# Fitting a minibinder to ribosome hibernation promoting factor

How can a small helical protein grip a surface where acidic loops, exposed backbone and arginines lie beside hydrophobic patches? Covering nonpolar groups is favorable, but polar groups stripped of water need new partners. This site on ribosome hibernation promoting factor, from an unclassified Lentisphaerota bacterium, poses that problem to a 65-residue binder. All structures and binding outcomes here are computed, and none is measured.

Target sequence: MEVIISGRHLDIDDALREYIQEKLARLEDEYPKLTTARVVLEFERSWRVVEAHIHGKHLTLDATAKSRDFAASVDSVIDKLERQLRKHLERIQEHRLSGREQNIVNPPEEPVEDDDFEDDFELEELEEEVVETAE

Starting binder: SREESLEGYRILSKMYDAVEDAETAEEAERAIRRYEEALKHIELSEAHKRLMERIREKVERLRRR

The predicted pose of the binder on its target:
Amino acid sequence: MEVIISGRHLDIDDALREYIQEKLARLEDEYPKLTTARVVLEFERSWRVVEAHIHGKHLTLDATAKSRDFAASVDSVIDKLERQLRKHLERIQEHRLSGREQNIVNPPEEPVEDDDFEDDFELEELEEEVVETAE
Amino acid sequence: SREESLEGYRILSKMYDAVEDAETAEEAERAIRRYEEALKHIELSEAHKRLMERIREKVERLRRR
Repeated sequence: MEVIISGRHLDIDDALREYIQEKLARLEDEYPKLTTARVVLEFERSWRVVEAHIHGKHLTLDATAKSRDFAASVDSVIDKLERQLRKHLERIQEHRLSGREQNIVNPPEEPVEDDDFEDDFELEELEEEVVETAE
Repeated sequence: SREESLEGYRILSKMYDAVEDAETAEEAERAIRRYEEALKHIELSEAHKRLMERIREKVERLRRR
């Protein structure tokens, strides 16, 4: 997969670039037919914005996230892209398995609470399709 | 290390926000000194240094007012 990473009002060092590339490589492992990924990091007044566009065979994934921390914004974008990818893969599997009848759903139950971290607000992904540009 | 570089971006981002919120150059300098302590154990890349230069330019603009 060809990866293009750029910054607006931000220079990106090798470590940040490698961090993003490693996360994108996980998506490519799930779907090797991904062809290109474009990731734009923007350093704005109040926000650290990450936007990603990924293309593959019959597949386009787009996500945006913002926070006060670029690593957090990257993680959020990758999580959104991964969820989109898994939904697409699930559709492909359903089509292929129509004659087999193996619809196994993962149990959604996770005994969250175990002293690993905080126990609840799982994921309020901020699906802000529109960038906050008007002040 | 990689984690140190990411932490560098995180600390510099907080420093930038504190300078943006400062009303005087003295407040901005104080904020910079506070975050410089957190940066002491991080090897700054060229990208980090350029971001630091931007932050110091904002302080200079406050000072010239």

Each round makes changes to the template, the best design so far. Residues belong to the binder unless marked as the target's.

## Round 1

In helix 1, Tyr9 rests against target Leu10, Asp13 and Leu16 and hydrogen-bonds to the backbone of target Asp11 and Asp13. Arg10 forms a salt bridge with target Asp69. What does Tyr9→Leu + Arg10→Ser do?

Result: The modelled interaction gets much weaker, and the binder cannot be placed reliably. Leucine lacks the hydroxyl and serine the charge, so either loss could be responsible.

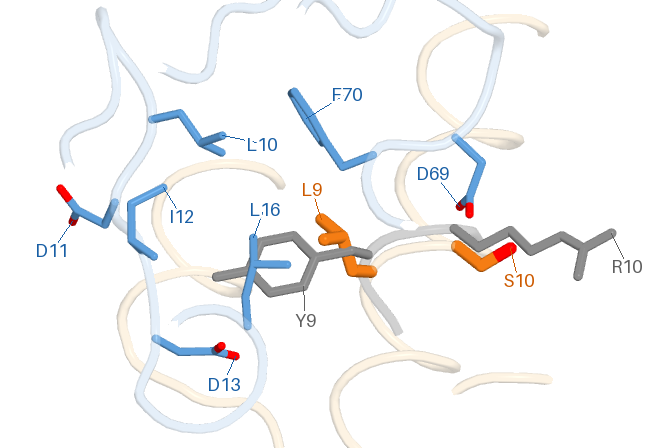
Tyr9→Leu + Arg10→Ser near target Asp11, Asp13 and Asp69, with old side chains gray, new ones orange and target residues blue. The close-ups each come from a single predicted structure, whose polar contacts are dashed; a bond that most other predictions lack is treated as absent in the text.

## Round 2

Leu6, in helix 1, touches target Leu16 and Tyr19. Arg54, in helix 3, contacts target Phe43 and hydrogen-bonds to the backbone of target His9. How does Leu6→Val + Arg54→Lys fare?

Result: The modelled interaction gets weaker. Val6 keeps only target Tyr19, and Lys54 only the hydrogen bond. Both replacements are smaller, which probably costs packing.

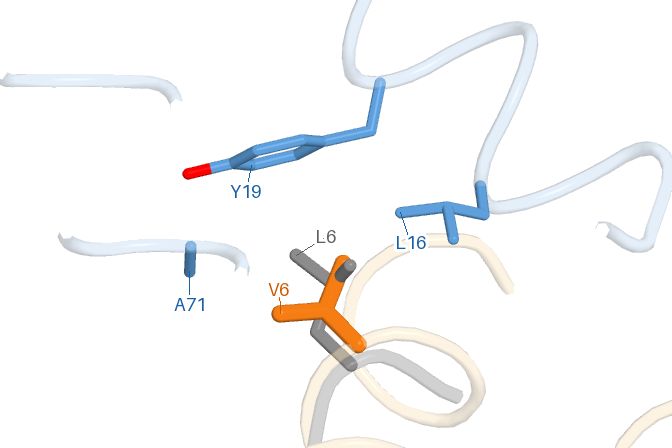
Leu6→Val beside target Leu16, Tyr19 and Ala71.

## Round 3

Tyr9 holds the target's Asp11–Asp13 loop, and Arg10 pairs with target Asp69. What follows from Tyr9→Lys + Arg10→His?

Result: A much weaker modelled interaction follows, with no dependable binding geometry. Lysine may be a poor substitute for the ring even beside acids, and mostly neutral histidine is unlikely to keep the salt bridge.

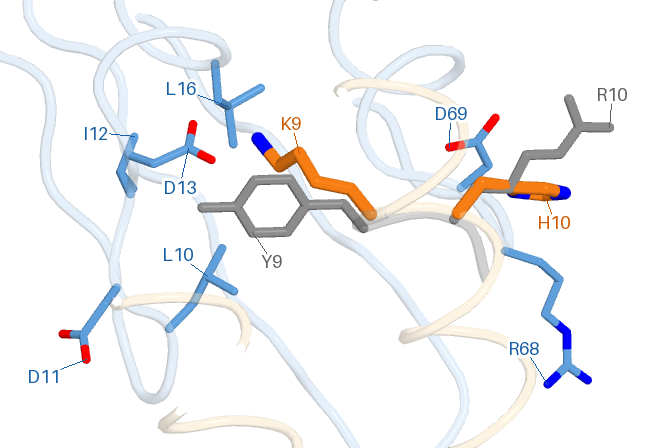
Tyr9→Lys + Arg10→His laid onto the template's pose, near target Asp11, Asp13 and Asp69.

## Round 4

Ser5, in helix 1, hydrogen-bonds to target Asp13, while Leu6 meets target Leu16 and Tyr19. What happens with Ser5→Lys + Leu6→Tyr?

Result: The modelled interaction weakens sharply, leaving the binder's position uncertain. Two larger neighboring side chains may crowd the interface.

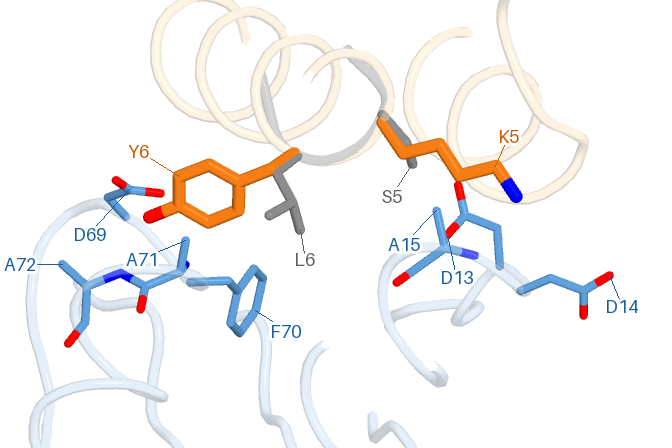
Ser5→Lys + Leu6→Tyr laid onto the template's pose, near target Asp13, Ala15 and Ala71.

## Round 5

Gly8, in helix 1, has no lasting target contact. Ala47, in helix 3, lies against target Asp11 and Asp13. What is the effect of Gly8→Ala + Ala47→Gly?

Result: The modelled interaction becomes far weaker, and no trustworthy complex emerges. Glycine at 47 removes a contacting methyl group and may loosen the helix, though this pair cannot separate the two changes.

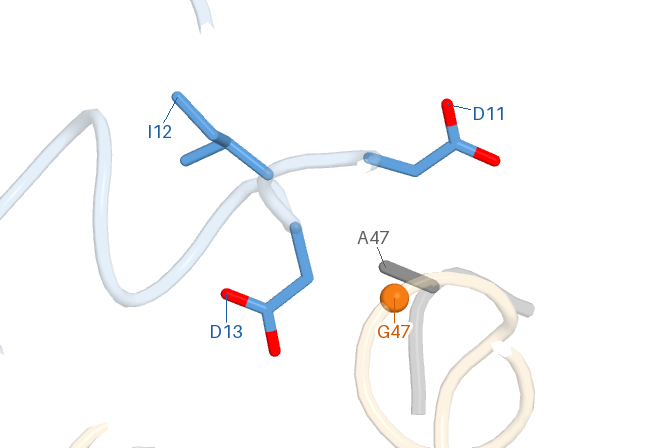
Ala47→Gly beside target Asp11, Ile12 and Asp13.

## Round 6

Gly8 makes no steady contact, while Glu20, farther along helix 1, leans on target Arg45. How does Gly8→Ala + Glu20→Met compare?

Result: The modelled interaction gets stronger, and this becomes the template. Neither new residue steadily touches the target, although His48 gains a hydrogen bond to target Asp13. Contacts at the changed positions do not explain the gain; alanine might stabilize the helix. Ala8's presence here also points to Gly47 as the likelier problem in round 5.

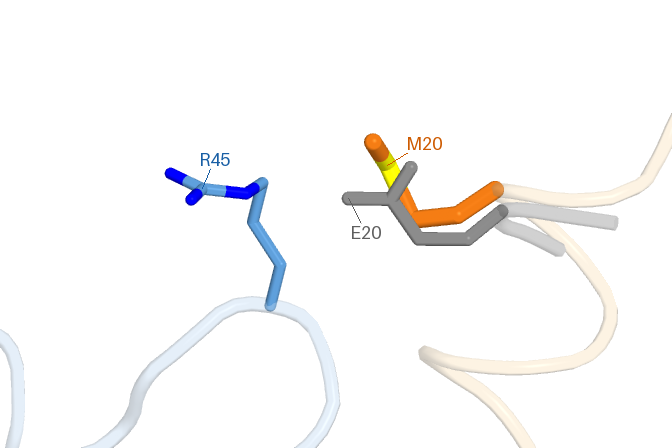
Glu20→Met near target Arg45.

## Round 7

Arg2, in helix 1, touches target Ala15 and Tyr19 and forms a salt bridge with target Glu22. Loop residue Ser45 hydrogen-bonds to target Asp13. What does Arg2→Glu + Ser45→Glu bring?

Result: It brings a much weaker modelled interaction without a reliable arrangement. Both new carboxylates would face target acids, so repulsion is a likely cause.

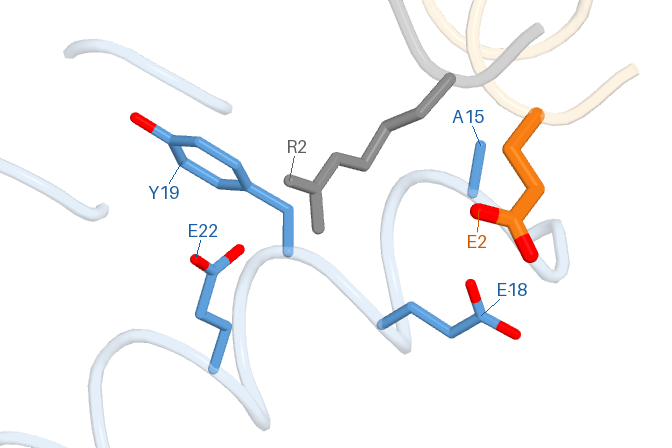
Arg2→Glu near target Glu18, Tyr19 and Glu22.

## Round 8

Arg2 pairs with target Glu22, and Ala47 nestles against target Asp11, Ile12 and Asp13. What about Arg2→Tyr + Ala47→Arg?

Result: The modelled interaction gets far weaker, and the binder's placement is uncertain. Tyrosine cannot form the salt bridge, and arginine may be too bulky at 47 despite its complementary charge.

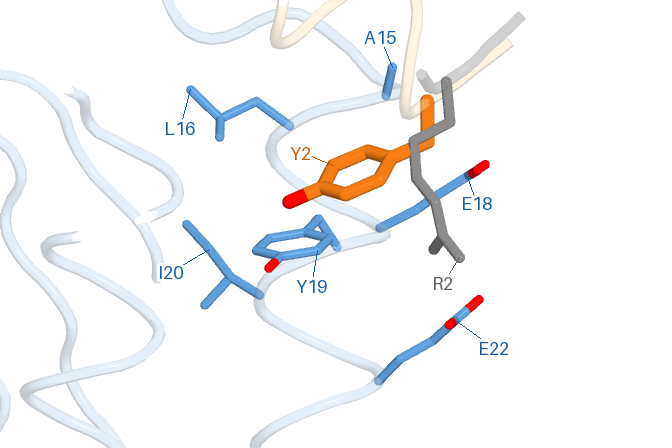
Arg2→Tyr laid onto the template's pose, near target Ala15, Tyr19 and Glu22.

## Round 9

Leu6 contacts target Leu16 and Tyr19, and Leu51, in helix 3, contacts target Phe43. Where does Leu6→Tyr + Leu51→Gln lead?

Result: It leads to a much weaker modelled interaction. Tyr6 adds target Ala71, while Gln51 adds target Leu10 and hydrogen bonds to the backbone of target His9 and Asp11. However, Ser45 leaves target Asp13, and Ser13 loses its bond to target Arg68's backbone. The new contacts may come at the expense of overall fit.

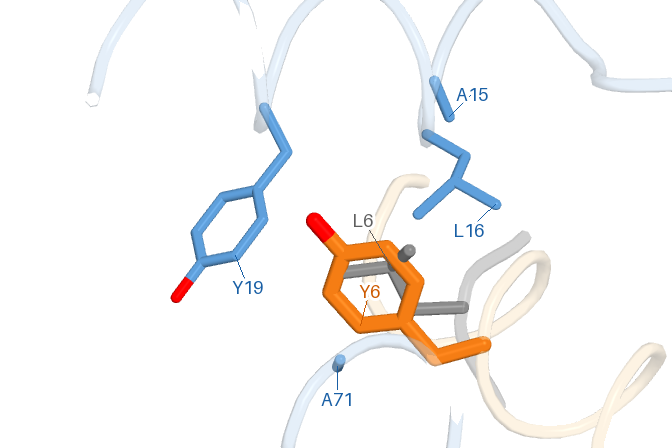
Leu6→Tyr among target Ala15, Leu16, Tyr19 and Ala71.

## Round 10

Ser13, in helix 1, hydrogen-bonds to target Arg48 and the backbone of target Arg68. Met20 has no steady partner. What does Ser13→Gly + Met20→Glu do?

Result: The modelled interaction stays about the same, so the template is kept. Gly13 bonds to target Arg48 through its own backbone, and Glu20 touches target Arg45 while Tyr16 loses that contact. The serine hydroxyl may be dispensable, or the changes may offset each other.

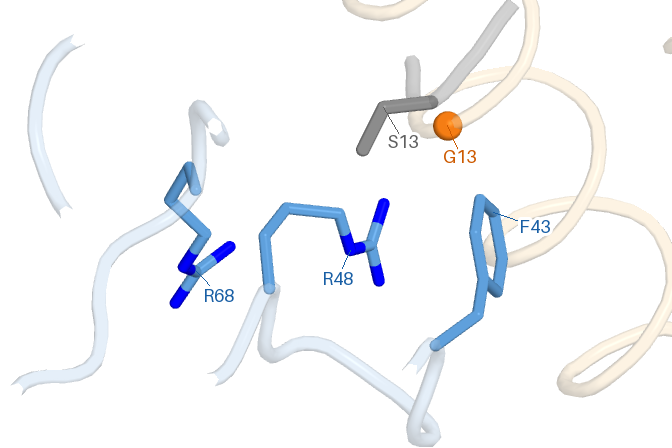
Ser13→Gly near target Phe43, Arg48 and Arg68.

## Round 11

Arg2 meets target Ala15, Tyr19 and Glu22, and Leu51 rests on target Phe43. How does Arg2→Tyr + Leu51→Asn fare?

Result: This pair weakens the modelled interaction. Tyr2 keeps the same neighbors but trades the salt bridge for a hydrogen bond. Asn51 bonds to target Asp11's backbone but leaves target Phe43. The new bonds probably fail to repay the lost charge pairing and hydrophobic contact.

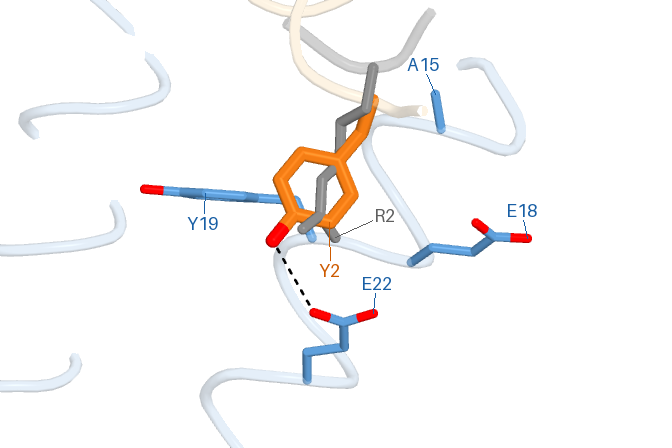
Arg2→Tyr beside target Ala15, Tyr19 and Glu22.

## Round 12

Ser13 bonds to target Arg48 and Arg68, and Leu51 touches target Phe43. What follows from Ser13→Gly + Leu51→Thr?

Result: The modelled interaction gets stronger, and both changes enter the template. Gly13's backbone bonds to target Arg48. Thr51 touches target Leu10 and Phe43 and bonds to target Asp11's backbone. Elsewhere, Asp17 gains a bond to target Ser46's backbone, and Met20's backbone gains one to target Arg45.

Threonine's compact mix of methyl and hydroxyl may suit this spot. Yet Gln51 makes similar contacts in round 9, and neither change is tested alone, so the credit belongs to the pair.

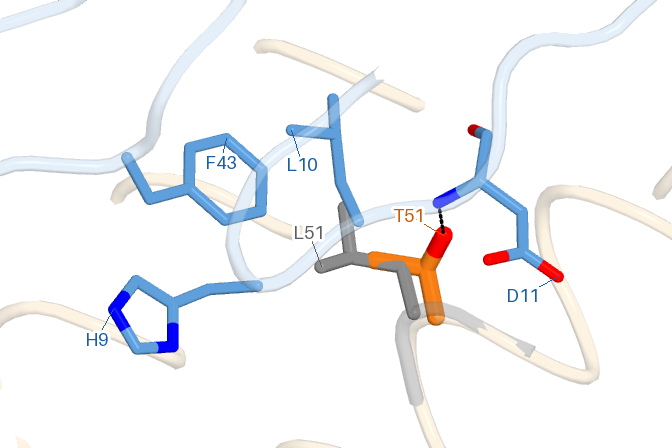
Leu51→Thr near target His9, Leu10, Asp11 and Phe43, with the old binder laid onto the new pose.

## Round 13

Arg2 now touches target Tyr19 and pairs with target Glu22. Met52, in helix 3, has no lasting target contact. What happens with Arg2→Leu + Met52→Leu?

Result: The modelled interaction weakens greatly. Leu2 lies against target Ala15 and Tyr19, and Leu52 finds no steady partner. The missing salt bridge probably matters, and Leu52 could also disturb the binder's own packing.

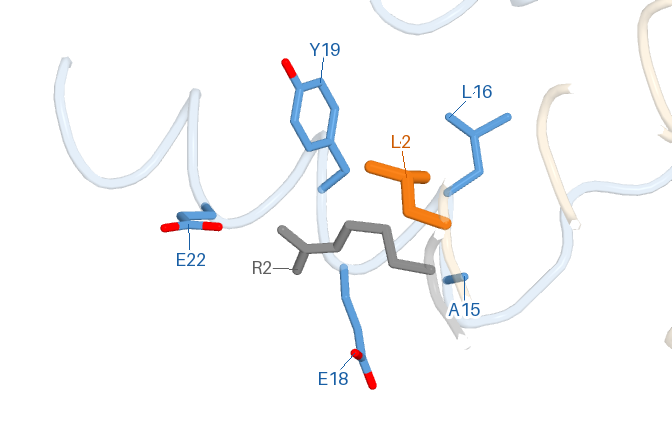
Arg2→Leu beside target Ala15, Tyr19 and Glu22.

## Round 14

Arg2 engages target Tyr19 and Glu22, whereas Glu37, in helix 2, makes no steady target contact. What does Arg2→Leu + Glu37→Arg give?

Result: It gives a weaker modelled interaction. Leu2 reaches target Ala15, Leu16 and Tyr19, and Arg37 stays off the interface. Both Leu2 variants lose ground, suggesting that extra nonpolar contact does not replace the salt bridge.

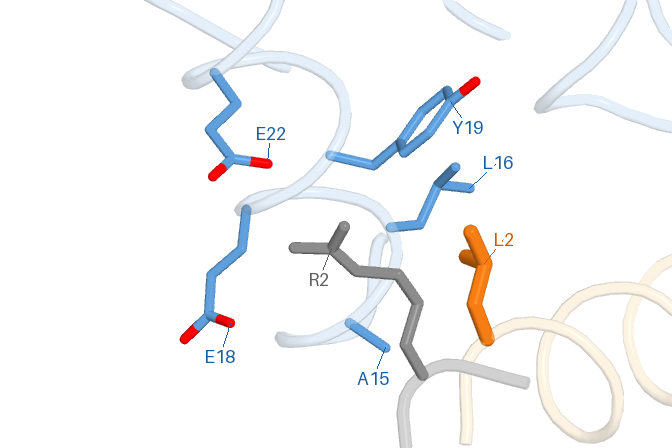
Arg2→Leu near target Ala15, Leu16, Tyr19 and Glu22.

## Round 15

In helix 1, Leu12 only grazes target Phe43, and Lys14 just brushes target Arg48. What is the effect of Leu12→Trp + Lys14→Glu?

Result: The modelled interaction gets much weaker, with no credible docking arrangement. Such slight original contacts do not explain this; tryptophan's bulk or the charge reversal may be responsible.

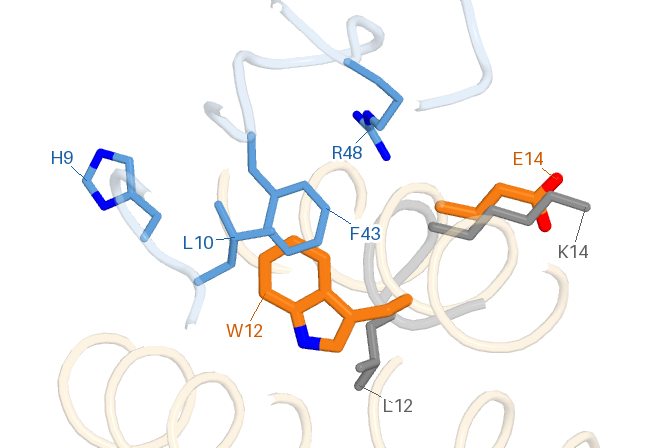
Leu12→Trp + Lys14→Glu laid onto the template's pose, near target His9, Leu10, Phe43 and Arg48.

## Round 16

Leu12 skims target Phe43, and Gly13's backbone bonds to target Arg48. How does Leu12→Val + Gly13→Lys compare?

Result: The modelled interaction is far weaker, and the geometry is unresolved. Lysine would bring bulk and positive charge near target Arg48 and Arg68, while valine may destabilize the helix.

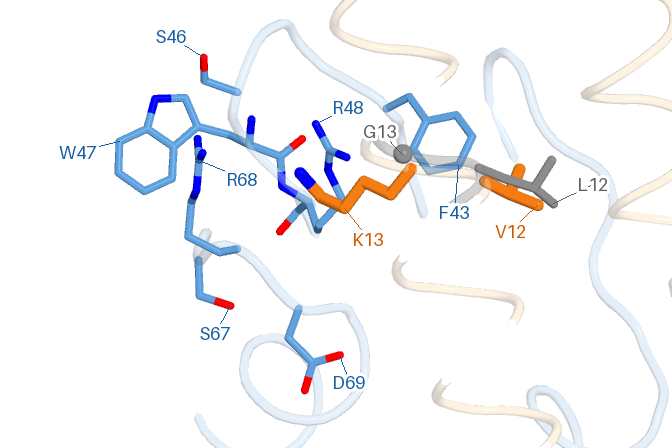
Leu12→Val + Gly13→Lys laid onto the template's pose, near target Phe43, Arg48 and Arg68.

## What the target wants

The best design comes from round 12 and carries Gly8→Ala + Ser13→Gly + Glu20→Met + Leu51→Thr. Its modelled interaction is much stronger than the starting binder's, and its interface is predicted with confidence.

Final binder: SREESLEAYRILGKMYDAVMDAETAEEAERAIRRYEEALKHIELSEAHKRTMERIREKVERLRRR

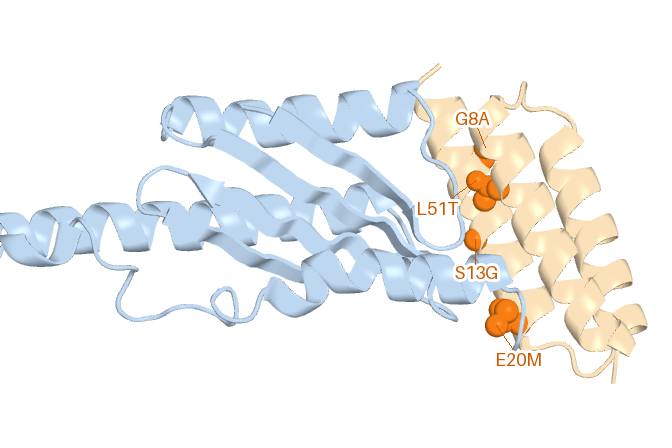
The final complex, with the target pale blue, the binder pale orange and side chains that differ from the start as orange spheres.

The predictions favor a binder that surrounds the target's His9–Asp13 loop. Tyr9 and Thr51 each combine packing with hydrogen bonds to its backbone, and small Ala47 fits against it. Ser5 and His48 bond to target Asp13, while Arg50 and Arg54 pair with target Asp11. Leu6 and Tyr16 add nonpolar contact with target Ala71 and Phe43, respectively.

Around this core, the predictions favor complementary charges: Arg2 for target Glu22, Arg10 for target Asp69, Asp17 for target Arg48 and Asp21 for target Arg45. Position 13 does best when small.

Because changes come in pairs, warnings about single positions remain inferences. The predictions disfavor removing the ring at 9, the arginines at 2 and 10 or the methyl at 47, placing acids opposite target acids, and adding bulk at 5, 6, 12, 13 or 47.